Sequence changes in a minibinder against an abortive infection protein

The target was the abortive infection protein-like C-terminal domain-containing protein from Hyphomicrobiales.

Target sequence: MQTFDADGVHAVWGKAIARRNTDPEGAITVARTLLETVSKRILVETGKSYSEKDDLPKLYSNAAKALNLAPDQHTEEPIKAILGGAMNLVNGIGTLRNRLSDAHGRGGKLPVRPSPRHASLAVNTAGAIATFLVETHLDRQERK

Starting binder: SFSEIMLAPLKLLAKFMARYPKSNIVFEAYKNILEDYKEENDEDSPEVKEAEEILEEVEKRRAQ

The predicted pose of the binder on its target:
Amino acid sequence: MQTFDADGVHAVWGKAIARRNTDPEGAITVARTLLETVSKRILVETGKSYSEKDDLPKLYSNAAKALNLAPDQHTEEPIKAILGGAMNLVNGIGTLRNRLSDAHGRGGKLPVRPSPRHASLAVNTAGAIATFLVETHLDRQERK
Amino acid sequence: SFSEIMLAPLKLLAKFMARYPKSNIVFEAYKNILEDYKEENDEDSPEVKEAEEILEEVEKRRAQ
Repeated sequence: MQTFDADGVHAVWGKAIARRNTDPEGAITVARTLLETVSKRILVETGKSYSEKDDLPKLYSNAAKALNLAPDQHTEEPIKAILGGAMNLVNGIGTLRNRLSDAHGRGGKLPVRPSPRHASLAVNTAGAIATFLVETHLDRQERK
Repeated sequence: SFSEIMLAPLKLLAKFMARYPKSNIVFEAYKNILEDYKEENDEDSPEVKEAEEILEEVEKRRAQ
């Protein structure tokens, strides 16, 4: 990612959007990688660490916590619900990739492949979440 | 159903647009999900009407 701002996110996200109909799996992979990259960069810039074993939901959760976006950091029920919903959607994106990996295991089942509509939802949701994280992070840096 | 699965992202992105109405990515993502929802649902449904009202309000804020 060339720049760590909304323009940098837009450049990566645009590639995923362009591929969602012709390469749904590739588009989802780019979207997951975008979220992972943003989450890791926020952790580093806020003085936190991550493990190479951390999956997307964990990277996101720790980055969101560093930005005061974790559901348990708020008392307002509508805010907690929104932030919990974001966590669930990030978990769903991560789970989709893991299920494709399990489908290629030795179970004898045919691989489950994402459709363009699955990829469209995943890419649009991931791009929006990534942008929200980056913009929240930059706002907090400017207040320092 | 997949249609019902799309409703949670729409609600989330509406809140993101409220905080960052000039974010092109969030605005375009919301429009994309809404268009996908409309392909599978009645345009007169309460969910579509509500989403289109939100989009119209955000468009006004973006023009400021």

Every structure and outcome here was predicted, and none rests on a binding measurement.

1. The A29Q mutant was dropped, being predicted to bind far worse than the starting design. Ala29, in the binder's second helix, had packed against target Asn124. With glutamine no reliable complex emerged, suggesting little room there for a longer side chain.

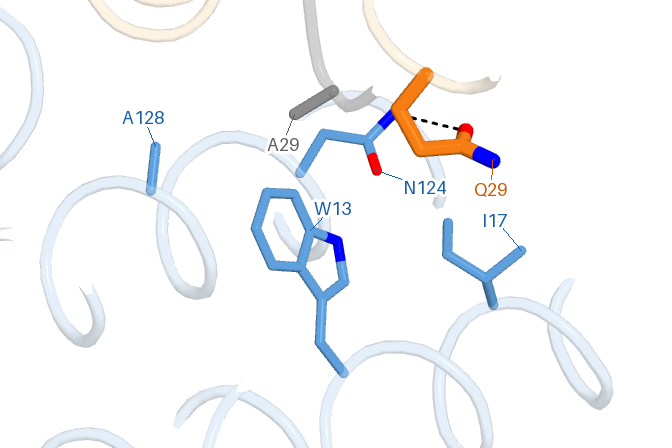
A29Q with target Trp13, Ile17, Asn124 and Ala128; close-ups show the old side chain in gray, the new in orange and target residues in blue. Here and below, any dashes link polar atoms that lie close in one sampled model; the text follows the consensus of the predictions, so the two can differ.

2. Given F2A, the model expected greatly diminished binding. Phe2, in the binder's first helix, had rested on target Arg117, His118 and Leu121. The mutant could not be placed with confidence, probably because a methyl group could not cover that patch.

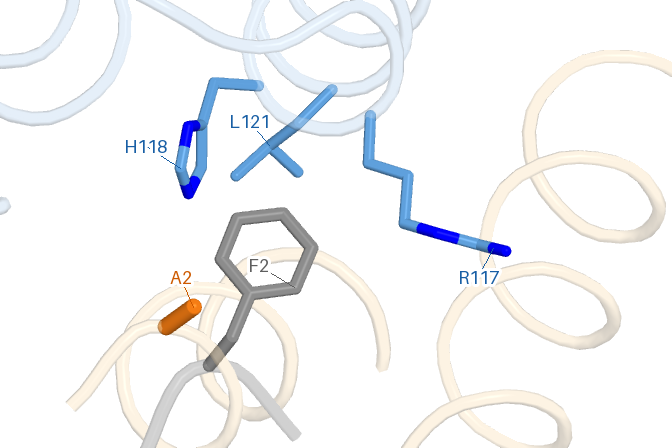
F2A with target Arg117, His118 and Leu121.

3. The predicted verdict on L12Y was sharply reduced binding. Binder Leu12 had sat among target Ile82, Ala86 and Ile129. Tyrosine gave no dependable pose; its rigid ring and hydroxyl may have been too large or polar for this hydrophobic site.

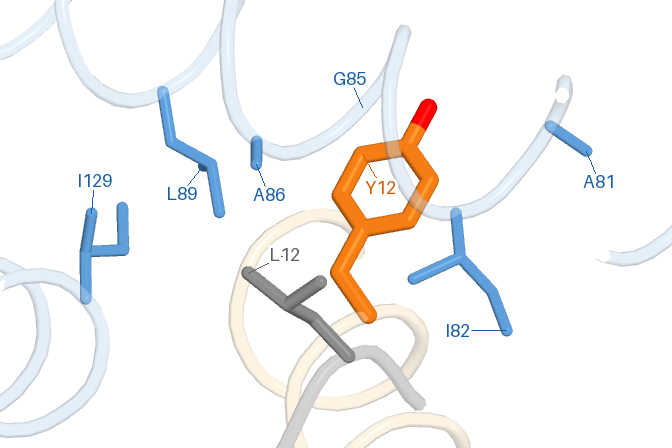
L12Y with target Ala81, Ile82, Gly85, Ala86, Leu89 and Ile129.

4. With M6W and E28F, the binder's engagement was expected to be badly impaired. Met6 had packed on target Leu121, while Glu28 had only grazed target Trp13 and Asn124. No convincing complex formed, and either aromatic replacement could have crowded the interface.

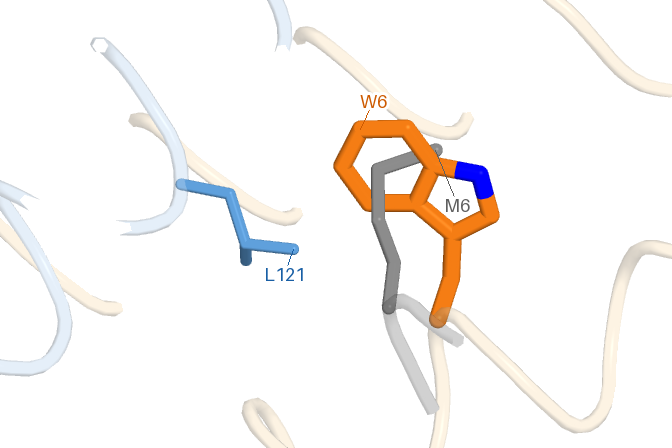
M6W laid onto the earlier design's pose, with target Leu121.

5. When I5W was introduced, the modelled complex was tighter, and this mutant became the working design. Binder Ile5 had just brushed target Leu121, whereas tryptophan also reached Leu89, Ile93 and His118. The broad ring plausibly covered more nonpolar surface, although such light contacts explained the gain only partly.

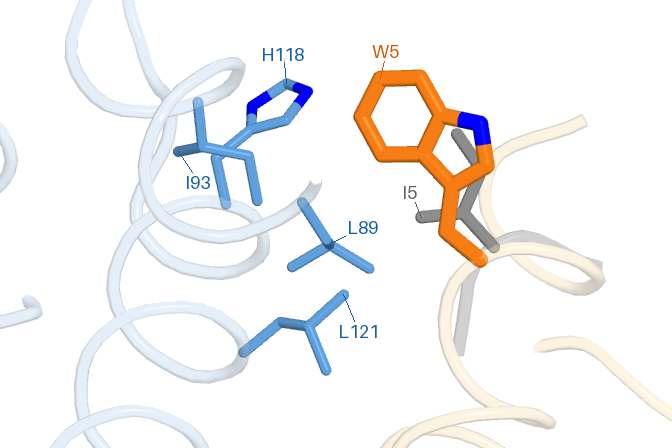
I5W with target Leu89, Ile93, His118 and Leu121.

6. The mutant with F2W and I33Q was set aside, with predicted binding far below the working design's. Binder residue 2 left target Arg117, His118 and Leu121 for Leu96. Gln33 kept isoleucine's contacts with target Leu121 and Asn124 and added a hydrogen bond to Thr125. The binder shifted, however, taking its Leu12 off target Ile82 and its Phe16 off Ile129, which may have outweighed the new bond.

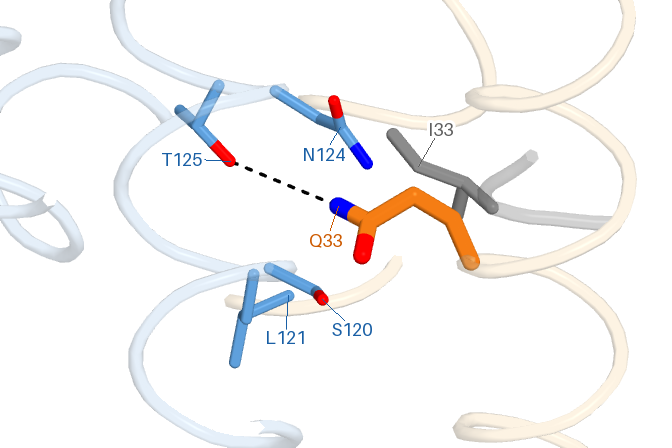
I33Q with target Ser120, Leu121, Asn124 and Thr125.

7. Given F2E, F16L and I25G, the model expected much weaker binding. Binder Glu2 traded packing for a salt bridge with target Arg117. Leu16 kept target Phe132 but lost Ala128 and Ile129, and Gly25 gave up isoleucine's firm hold on target Val9, His10, Trp13 and Thr131. The pose moved, and the combined loss of nonpolar bulk seemed the likeliest cause.

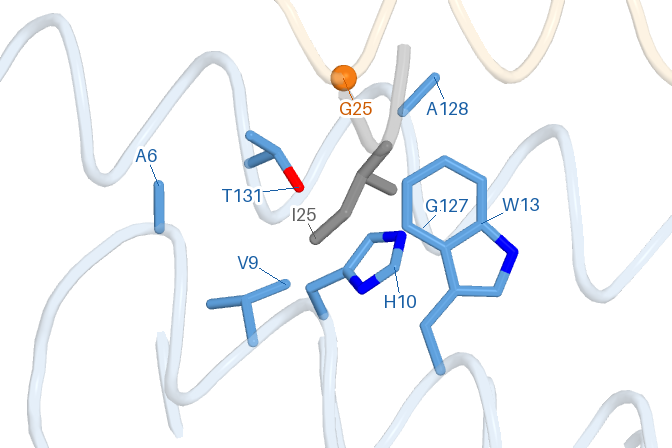
I25G with target Ala6, Val9, His10, Trp13, Gly127, Ala128 and Thr131.

8. The computed verdict on F2W with Y20K was heavily reduced binding. Tyr20, in the loop between the binder's helices, had packed on target Phe132 and Glu135 and hydrogen-bonded to Asp139. Lysine might have suited those acidic residues, but no trustworthy pose was found. Suspicion fell on tryptophan at position 2, which had now failed twice, though never alone.

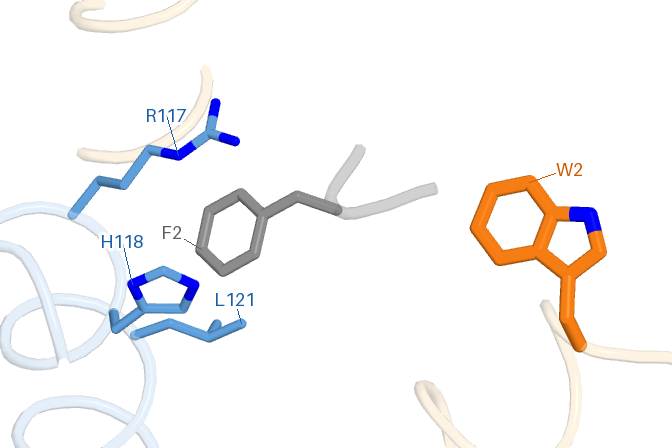
F2W laid onto the earlier design's pose, with target Arg117, His118 and Leu121.

9. On taking F16Y and E40D, the binder was predicted to engage the target far more poorly. Asp40 preserved glutamate's salt bridge with target Arg117. Tyr16 stayed on target Phe132 but exchanged Ala128 and Ile129 for Thr131, and binder Tyr20 lost its bond to Asp139. The added hydroxyl perhaps kept the ring out of its nonpolar seat.

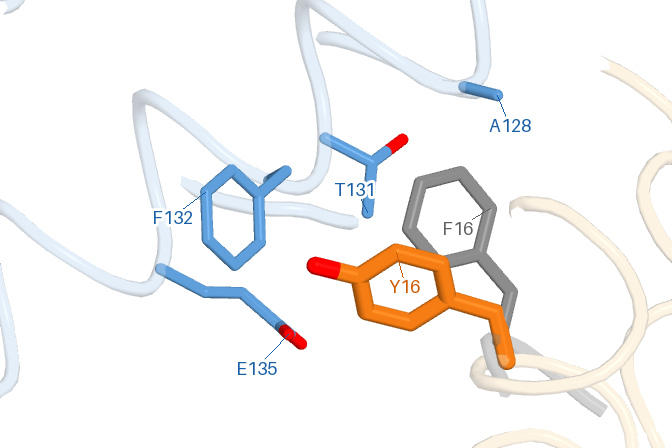
F16Y with the old binder laid onto the new pose, showing target Ala128, Thr131, Phe132 and Glu135.

10. When S23K was introduced, the predicted complex was much weaker. Ser23, in the binder's loop, had lain in faint contact with target Thr131 and Glu135. Despite the nearby negative charge, lysine yielded no reliable pose. The contacts did not explain this, though serine may have helped start the second helix.

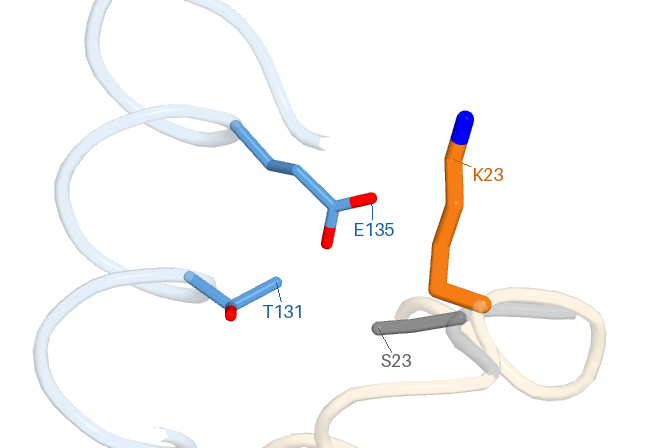
S23K laid onto the earlier design's pose, with target Thr131 and Glu135.

11. The mutant carrying W5A and A29K was discarded, its predicted binding being far worse. Binder Ala5 no longer reached target Ile93 or His118, and Lys29 lay on target Trp13 instead of Asn124. The binder shifted, pulling its Phe16 from target Ala128 and Ile129. This fitted a need for a small residue at 29, but removing Trp5 probably contributed too.

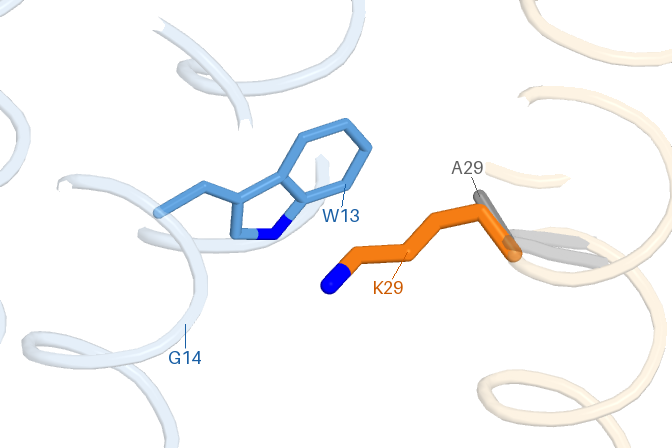
A29K with the old binder laid onto the new pose, showing target Trp13 and Gly14.

12. Given S3D, F16Y and Y20R, the model expected strongly diminished binding. Binder Asp3 made a salt bridge with target Arg117, where serine had no steady contact, and Arg20 paired with target Glu135 and Asp139. Tyr16 hydrogen-bonded to Glu135 but again left Ala128 and Ile129, while binder Leu12 also lost Ile129. The polar gains apparently could not repay the lost packing.

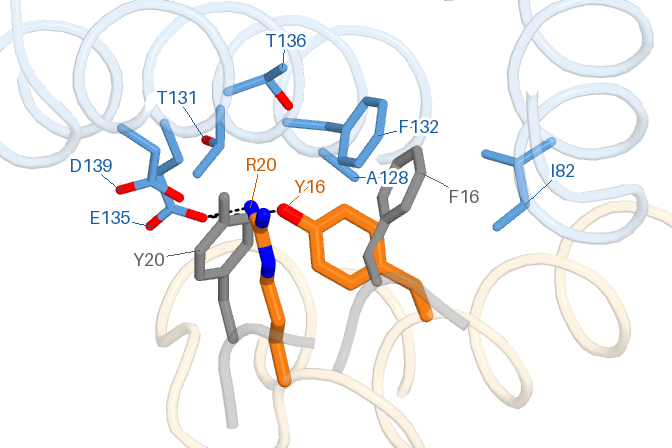
F16Y and Y20R with target Ile82, Ala128, Thr131, Phe132, Glu135, Thr136 and Asp139.

13. The predicted verdict on F2L, Y20R and E40D was improved binding, and all three entered the working design. Binder Leu2 held target Arg117 and His118 without Leu121, and Asp40 kept the bridge to Arg117. Arg20 retained tyrosine's packing on target Phe132 and Glu135 while forming salt bridges with Glu135 and Asp139. No replacement was isolated, but Y20R and E40D had each failed alongside F16Y, which pointed further toward Tyr16 as the earlier problem.

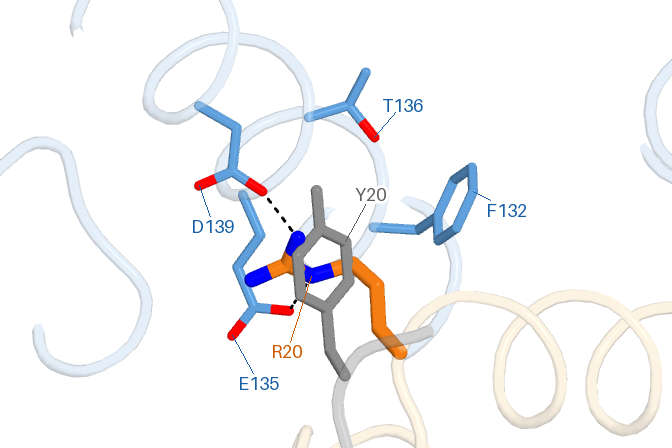
Y20R with target Phe132, Glu135, Thr136 and Asp139.

14. With L2A, the binder's engagement was expected to be severely impaired. Leucine's packing on target Arg117 and His118 vanished, and alanine made no lasting contact. Binder Met6 and Asp36 gained packing on Arg117, seemingly too little to compensate. As with F2A, the site appeared to need a larger side chain.

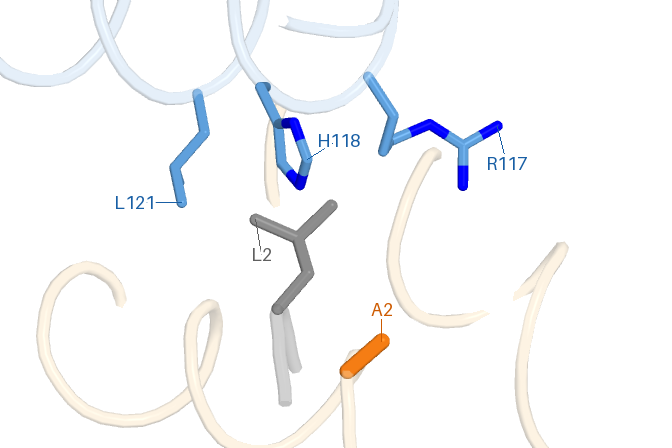
L2A with target Arg117, His118 and Leu121.

15. When F16Y, N24L and I25V were introduced, the modelled complex was far weaker. Binder Leu24 gained a contact with target His10, but the shorter Val25 lost Val9 and Thr131. Tyr16 once more bonded to target Glu135, leaving Ile82, Ala128 and Ile129. Reduced packing at either 16 or 25 could have been responsible.

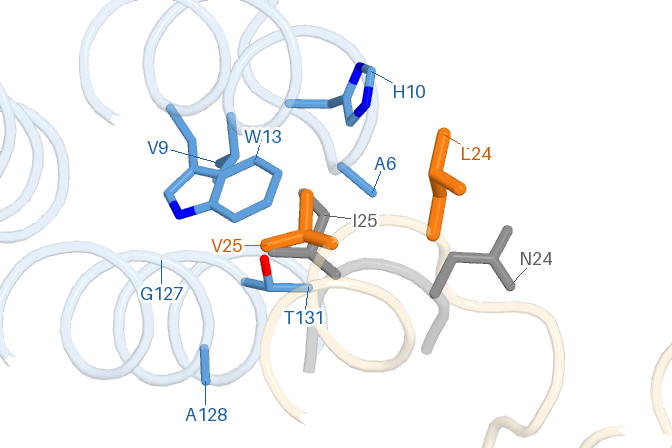
I25V and N24L with target Ala6, Val9, His10, Trp13, Gly127, Ala128 and Thr131.

16. The mutant with K15W and E39Y was predicted to bind better and became the working design. Binder Lys15 had packed on target Ala81 and Ile82; tryptophan spanned Ile82, Leu83 and Phe132, a hydrophobic surface suited to its ring. Tyr39, like the glutamate before it, only skimmed target Arg117, while binder Asp36 gained a salt bridge to that arginine and lost its hydrogen bond to Ser120. Trp15 looked the likelier contributor, though neither replacement was tested alone.

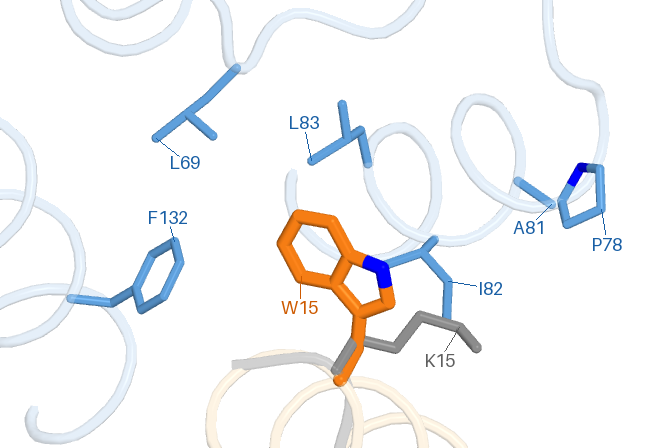
K15W with target Leu69, Pro78, Ala81, Ile82, Leu83 and Phe132.

17. Given L12N and I33K, the model expected greatly diminished binding, so the working design stood. Binder Leu12 had packed on target Ala86, Leu89 and Ile129, and Ile33 on Leu121 and Asn124. No credible pose remained, presumably because burying an amide or a charge against these largely nonpolar surfaces was costly.

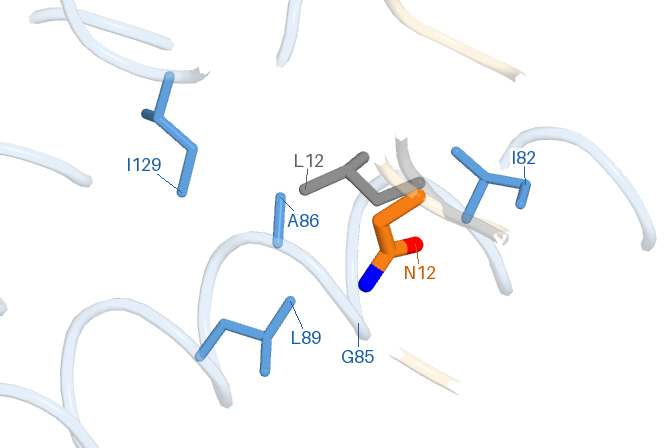
L12N laid onto the earlier design's pose, with target Ile82, Gly85, Ala86, Leu89 and Ile129.

The best design was mutant 16, carrying F2L, I5W, K15W, Y20R, E39Y and E40D. It was predicted to bind far better than the start, with a confidently modelled interface in which binder Trp5 now packed on target Leu96, Arg99, Leu100 and His118.

Final binder: SLSEWMLAPLKLLAWFMARRPKSNIVFEAYKNILEDYKYDNDEDSPEVKEAEEILEEVEKRRAQ

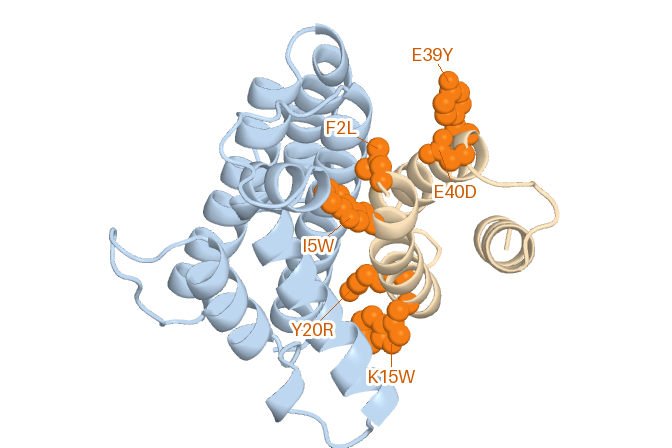
The final complex, with the target in pale blue, the binder in pale orange and side chains that differ from the start as orange spheres.

The predictions favored a hydrophobic binder face with charged partners at its ends. Leu12 and Phe16 covered the target surface around Ala86, Leu89, Ala128, Ile129 and Phe132, extended by tryptophans at 5 and 15. Position 2 suited leucine or phenylalanine against target Arg117 and His118. On the binder's second helix, the predictions favored Ile25 against target Val9, His10 and Trp13, a small Ala29 against Asn124, and Ile33 against Leu121. At the ends, binder Arg20 complemented target Glu135 and Asp139, while Asp36 and Asp40 paired with Arg117.

The single replacements argued against alanine at 2, tyrosine at 12, lysine at 23 and glutamine at 29. Combined mutants argued less directly against tryptophan at 2, tyrosine at 16, smaller residues at 25 and polar ones at 12 or 33. New hydrogen bonds and salt bridges did not rescue predicted binding when the central nonpolar packing was lost.